Designing a minibinder for a QLRG family DNA packaging protein

A methionine near the start of a helix offers its long, flexible, nonpolar side chain to any partner approaching this site. It belongs to our target, a DNA packaging protein of the QLRG family.

Target sequence: MDLEYVMNYLRVDADEDIPLIDNLMAASEAYLSGAIDDYAEKMKDSKFKSMADLVRLAMISEWYDNRVYVKNDRYDKVSTMIRSLIHQLQYASVEVI

The starting binder, 63 residues in three helices: SEYEEKQKLLKKLRKIFKAQLLRGYGGNLPDDFFNLVMSDAKGMSLDTVKIMYQFWVQLKAKQ

In silico complex, binder last:
Amino acid sequence: MDLEYVMNYLRVDADEDIPLIDNLMAASEAYLSGAIDDYAEKMKDSKFKSMADLVRLAMISEWYDNRVYVKNDRYDKVSTMIRSLIHQLQYASVEVI
Amino acid sequence: SEYEEKQKLLKKLRKIFKAQLLRGYGGNLPDDFFNLVMSDAKGMSLDTVKIMYQFWVQLKAKQ
């Protein structure tokens, strides 16, 4: 996952938003790394990595869409919907084993 | 339109998501939790809804 991929997927045209997108990419990685057991090891599996990248994109997309409201919000808060995706990501990795 | 496309995806997500959440919670998914999850999805942009749909498509294809 790189900056151009994220910007293209979210249809972000404004170069002025690049520093924000970079910060959201880092925040999404940090959130998943802290929320998922053995994240670094699980990322070696290409199926897990593909699913994890989609969850990161969803987090970035939600935070970017709400960027006007971010002035009082923290990036460490995710919706119940996003948390349910993280739960399924953990559940799916257990079943692979 | 984006509104119509989003509504179609939310209908698909509603069916898939209920089934998958039940599987993840051992068949005992409280209605309040499912309604809260779908309420969050309704408040998201089409782009975010598309990402969530792709997640579920890939989750099913993993089998």

All structures here are computer models, and all effects on binding are predictions from scoring those models, not measurements. Each design is compared with the baseline, the best design so far, and its mutations carry forward only if it ranks higher.

Problem: What happens with Phe17→Tyr in the binder's first helix and Lys62→Asn in its third?

Solution: The design ranks higher and becomes the baseline. Tyr17 keeps the ring against target Met81 and Ser84 and adds a hydrogen bond to Ser84. Asn62 still meets target Lys47 but gives up lysine's contacts with Val96 and the Ala92 backbone. Either mutation could be responsible.

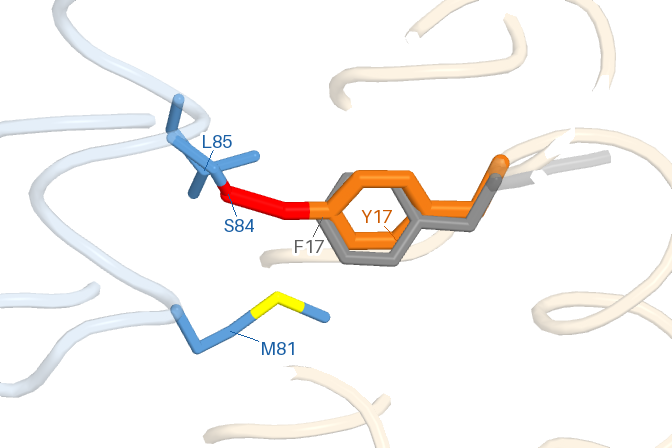
Phe17→Tyr beside target Met81, Ser84 and Leu85, with the old side chain gray, the new one orange and target residues blue. In every panel, a dashed line is a polar contact in that particular model; a bond that most other predictions lack is treated as absent in the text.

Problem: How does Phe33→Leu in the second helix fare alongside Asp47→Lys in the third?

Solution: The ranking hardly moves, so the baseline stays. Leu33 only grazes target Thr80, where phenylalanine rested. Binder position 47 trades its salt bridge with target Arg11 for packing and a backbone hydrogen bond at Leu10, which may offset the loss.

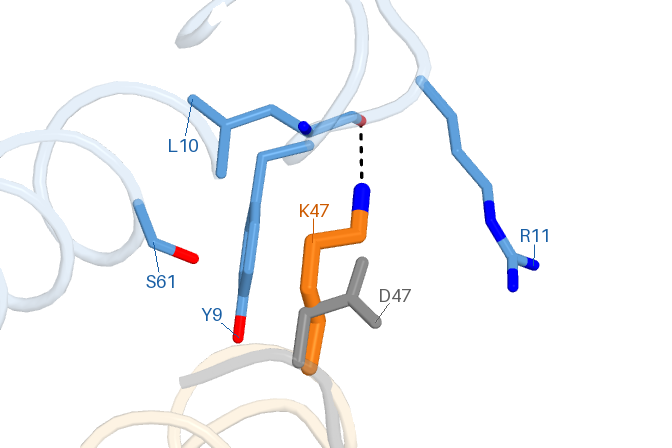
Asp47→Lys near target Tyr9, Leu10 and Arg11.

Problem: What about Leu13→His in the first helix with Asp47→Trp?

Solution: This design ranks far lower and is dropped. Leu13 lay against target Met81 and Asp47 paired with target Arg11, but the mutant cannot be placed reliably, leaving no new contacts to inspect. The previous design tolerated losing that salt bridge, so tryptophan's bulk or the polar histidine is a likelier cause.

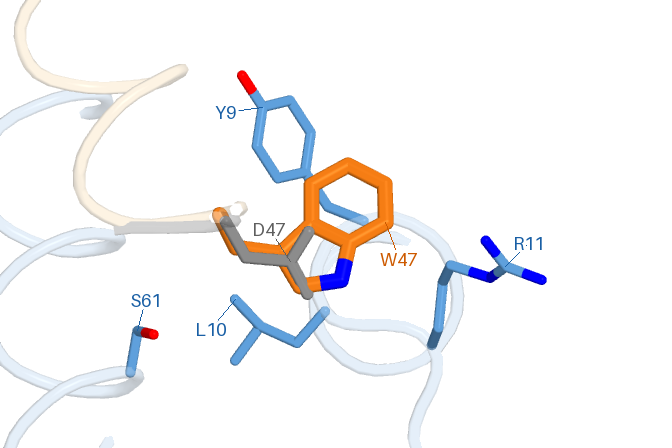
Asp47→Trp with target Tyr9, Leu10 and Arg11.

Problem: Where do Leu13→Trp, Ala41→Phe and Phe55→Ser, one in each helix, leave the design?

Solution: It ranks far lower, and the baseline stands. Phe55 filled a largely nonpolar pocket of target Met51, Leu54, Val55, Leu85, Gln88 and Leu89, which a small, polar serine would probably leave empty. The two new rings might also crowd the region near target Met81. No dependable model of the complex emerges, and the causes cannot be separated.

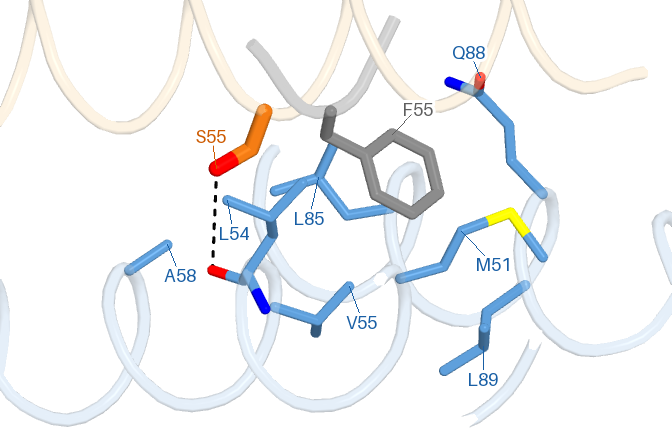
Phe55→Ser among target Met51, Leu54, Val55, Leu85 and Leu89.

Problem: What does Gly24→Leu do in the first helix?

Solution: It ranks about level and is not kept. Glycine had no consistent partner, and leucine merely brushes target Gln88 and Tyr91. Meanwhile binder Tyr17 loses its packing and Asp40 loses a hydrogen bond to the target backbone.

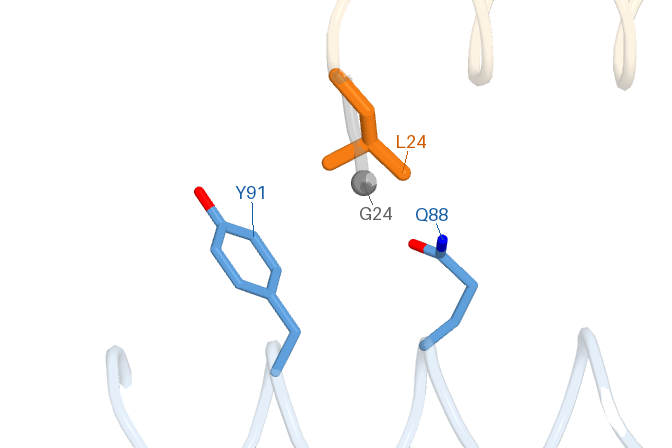
Gly24→Leu near target Gln88 and Tyr91, with the old binder overlaid on the new pose.

Problem: What follows from Tyr17→Val, a small branched side chain in place of a ring?

Solution: The design ranks higher, and Val17 joins the baseline. Tyrosine's packing and hydrogen bond at target Ser84 disappear, and valine scarcely reaches target Met81. The contacts do not explain the gain, but the ring and its hydrogen bond are evidently dispensable.

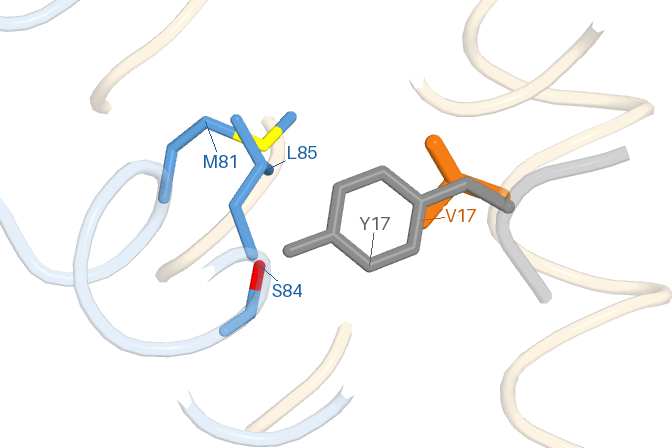
Tyr17→Val beside target Met81, Ser84 and Leu85.

Problem: How do Met38→Arg in the second helix and Gln58→Met in the third compare with the baseline?

Solution: Together they rank far lower and are discarded. Met58 extends glutamine's contact with target Met51 to Ser50 and Leu54, while Arg38 loses a faint contact with target Met81. Binder Asp40 also loses packing against target Ser79 and Thr80, and binder Ser45 its hydrogen bond to target Asp65. These losses may outweigh the added packing.

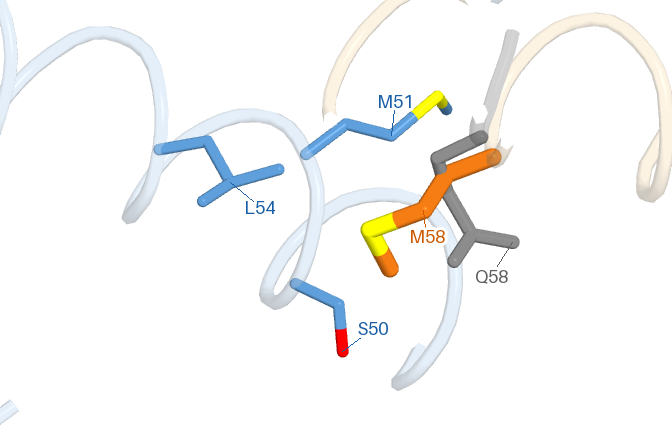
Gln58→Met beside target Ser50, Met51 and Leu54.

Problem: What is the effect of Leu59→Tyr in the third helix?

Solution: It ranks lower, so leucine stays. Leucine rested on target Met51 and Gln88; tyrosine keeps Met51, reaches Ala92 and hydrogen-bonds to Gln88. Those contacts do not account for the drop, though the larger ring may fit awkwardly.

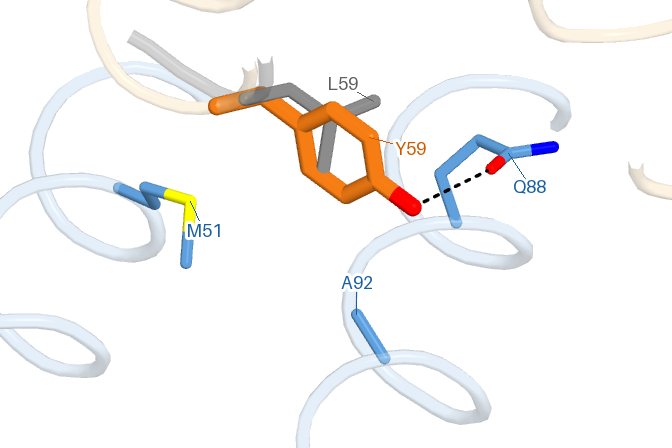
Leu59→Tyr with target Met51, Gln88 and Ala92.

Problem: And Leu36→Lys, which puts a charge on the second helix?

Solution: This ranks higher and gives a new baseline. Both side chains lie against target Thr80. Lysine may preserve that packing through its carbon chain while offering a charged tip to water, a plausible advantage at an interface edge.

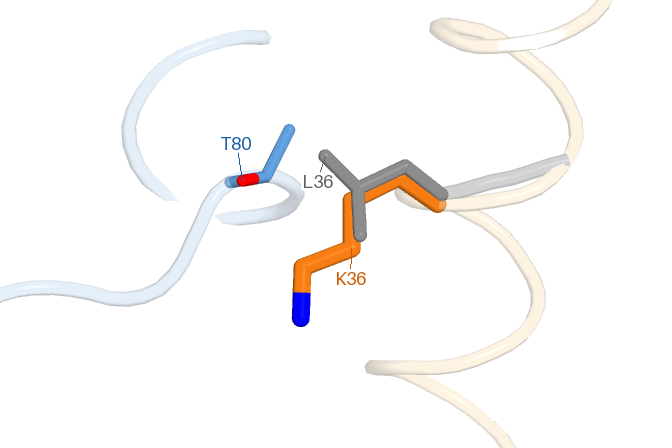
Leu36→Lys next to target Thr80.

Problem: What about Leu13→Arg, which puts a charge on the first helix?

Solution: The design ranks far lower, and Leu13 stays. Leucine now only skims target Met81, yet with arginine the binder has no reliable placement. Leucine may support the binder's own fold, a role that target contacts would not reveal.

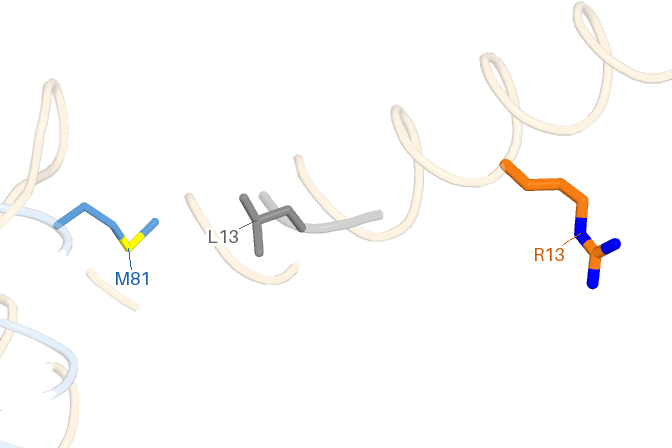
Leu13→Arg near target Met81, with the variant overlaid on the baseline pose.

Problem: How does Leu13→Tyr fare with Ile51→Glu and Leu59→Arg in the third helix?

Solution: The combination ranks far lower and is set aside. Ile51 nestled among target Tyr9, Leu54, Leu57 and Ala58. Now the binder sits differently: Glu51 hydrogen-bonds to target Thr80, Arg59 pairs with target Asp65, and Tyr13 meets target Met81. The cost of burying charge in a nonpolar patch may drive the shift, though no mutation is tested alone.

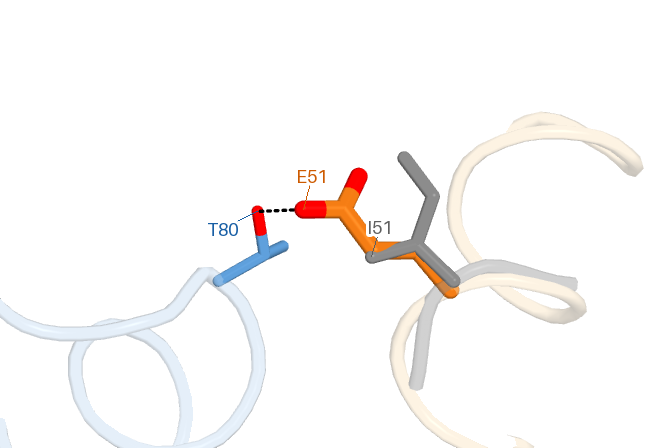
Ile51→Glu beside target Thr80, with the old binder overlaid on the new pose.

Problem: What does Asp40→Leu do in the second helix?

Solution: It ranks far lower, so aspartate is retained. Asp40 touches target Ser79 and hydrogen-bonds to the backbone of Thr80 and Met81, where a helix begins. A carboxylate suits the free backbone NH groups at such a spot. Leucine cannot cap the helix this way, which probably explains why its modelled placement is uncertain.

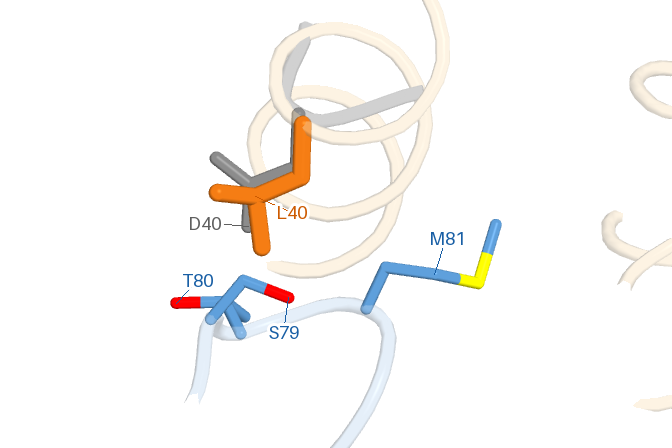
Asp40→Leu at target Ser79, Thr80 and Met81, with the variant overlaid on the baseline pose.

Problem: Where does Met52→Ile, in the third helix, place the design?

Solution: It ranks higher, and Ile52 is carried forward. Both residues contact target Met81, and binder Asp40 now packs there too. The less flexible isoleucine may give that methionine a better-defined surface to rest on.

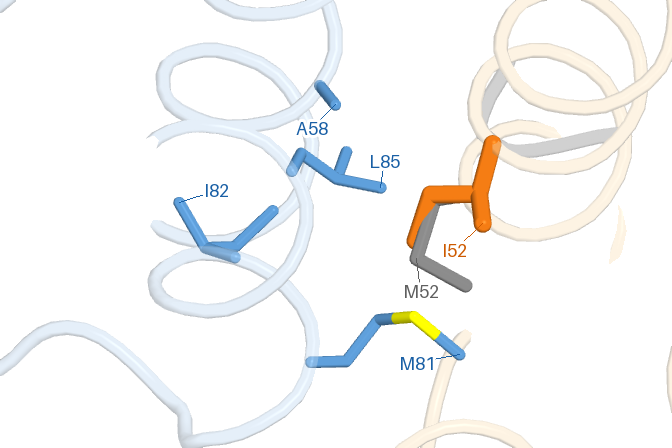
Met52→Ile among target Ala58, Met81, Ile82 and Leu85.

Problem: What if the same helix takes Lys50→Leu and Ile52→Val?

Solution: The ranking is essentially unchanged, and neither is adopted. Leu50 loses lysine's glancing contact with target Tyr9, while Val52 keeps target Met81 and also meets Leu85. Either branched residue seems acceptable at binder position 52.

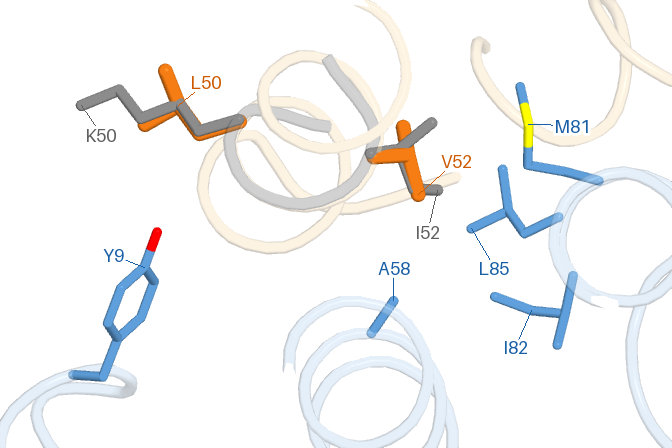
Ile52→Val and Lys50→Leu with target Tyr9, Met81 and Leu85.

Problem: How does Gln54→Trp, also in the third helix, compare?

Solution: It ranks about the same, leaving glutamine in place. Tryptophan keeps the contact with target Leu54 and adds packing against Tyr9, but the extra surface brings no clear gain in predicted binding.

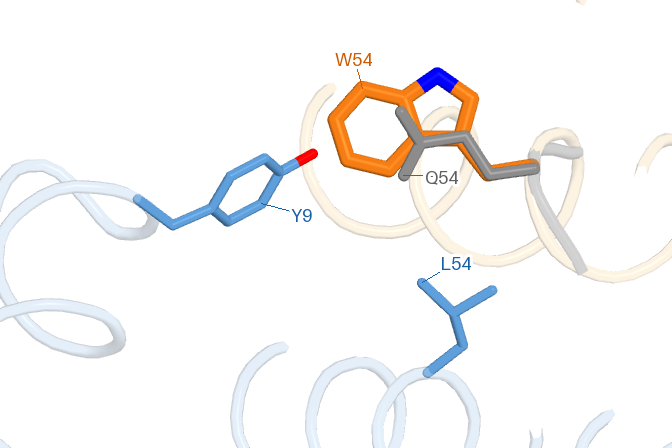
Gln54→Trp beside target Tyr9 and Leu54.

Problem: What comes of combining Phe33→Leu and Val37→Met in the second helix with Leu59→Asn?

Solution: The design ranks higher, and all three enter the baseline. Met37 keeps valine's contacts with target Thr80 and Met81 and reaches on to Ser84. Asn59 stays against target Met51 and replaces packing on Gln88 with a hydrogen bond, while Leu33 largely withdraws from target Thr80. The credit cannot be divided, and Tyr59 has shown that a bond to that glutamine is no guarantee.

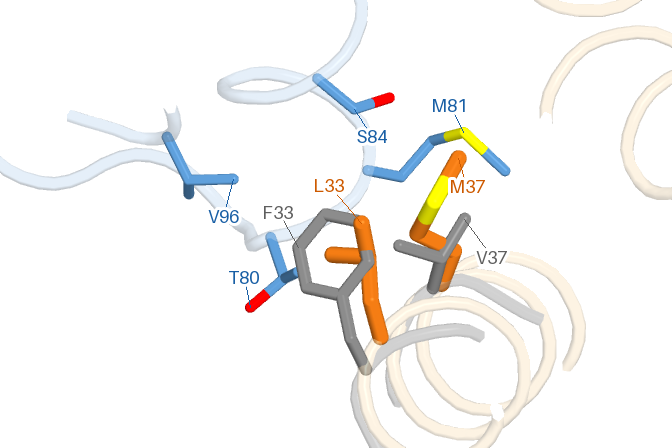
Val37→Met and Phe33→Leu near target Thr80, Met81 and Ser84.

Problem: What happens with Leu13→Lys, Lys36→Arg and Gln54→Phe?

Solution: This set ranks far lower and is not kept. In the baseline, Lys36 meets target Thr80, and Gln54 touches target Leu54 and now hydrogen-bonds to Tyr9. The mutant's placement is too uncertain to read. Lys13 is the leading suspect, since arginine there was enough for a similar fall.

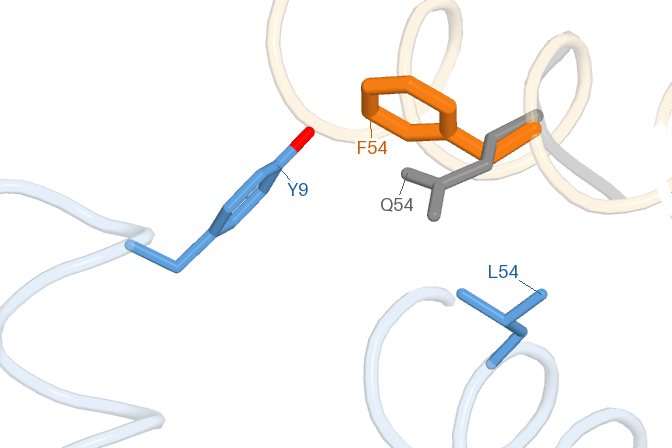
Gln54→Phe with target Tyr9 and Leu54.

Problem: How do Gly24→Ser, Phe55→Met and Gln58→Phe fare together?

Solution: They rank lower, and the baseline holds. Ser24, like glycine, finds no lasting partner, and Phe58 adds target Lys47 to the existing Met51 contact. Met55 retains target Leu54, Val55 and Leu85 but loses Met51, Gln88 and Leu89, so a less completely filled pocket is a plausible cause.

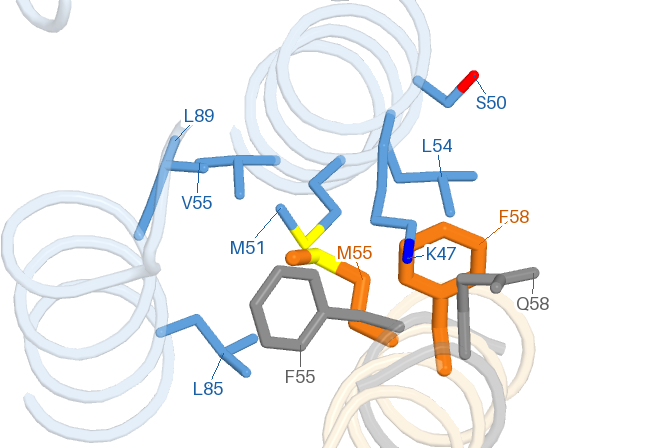
Phe55→Met and Gln58→Phe among target Lys47, Met51, Leu54, Val55 and Leu85.

The best design overall carries Phe17→Val, Phe33→Leu, Leu36→Lys, Val37→Met, Met52→Ile, Leu59→Asn and Lys62→Asn. It ranks far higher than the start, and its interface is modelled with confidence.

Its sequence: SEYEEKQKLLKKLRKIVKAQLLRGYGGNLPDDLFNKMMSDAKGMSLDTVKIIYQFWVQNKANQ

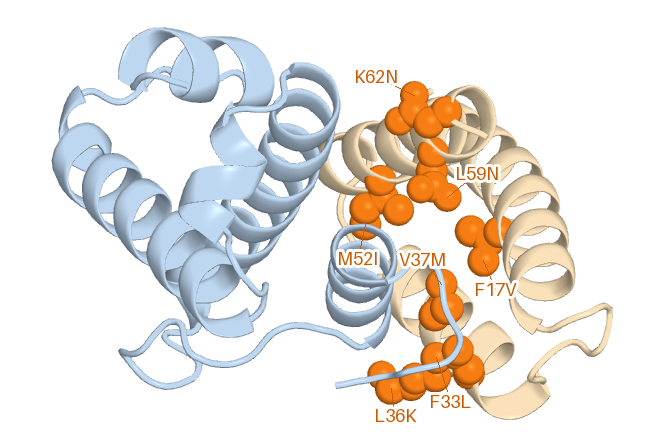
The final complex, with the target pale blue, the binder pale orange and side chains that differ from the start as orange spheres.

What, then, does this target want? The predictions favor a nonpolar face on the binder's third helix, with aromatic Phe55 in the pocket around target Met51, Leu54 and Leu85, and Ile51 against target Tyr9, Leu57 and Ala58. Around target Met81 they favor nonpolar neighbours, supplied by binder Met37, Met44 and a branched residue at 52.

Among polar contacts, the strongest evidence is for Asp40 capping the target helix at Thr80 and Met81. The best design also keeps Ser45 and Thr48 bonded to target Asp65, and Asp47 paired with target Arg11, though that pair appears replaceable. At the binder's edges, the predictions favor lysine at 36 and valine at 17, and accept asparagine at 59 and 62.

They disfavor leucine at binder position 40, tyrosine at 59 and arginine at 13. Combined mutations also caution against shrinking Phe55, charging position 51 or pairing Arg38 with Met58. Finally, the predictions favor leaving binder Leu13 alone: it hardly meets the target, yet every design that replaces it ranks far lower.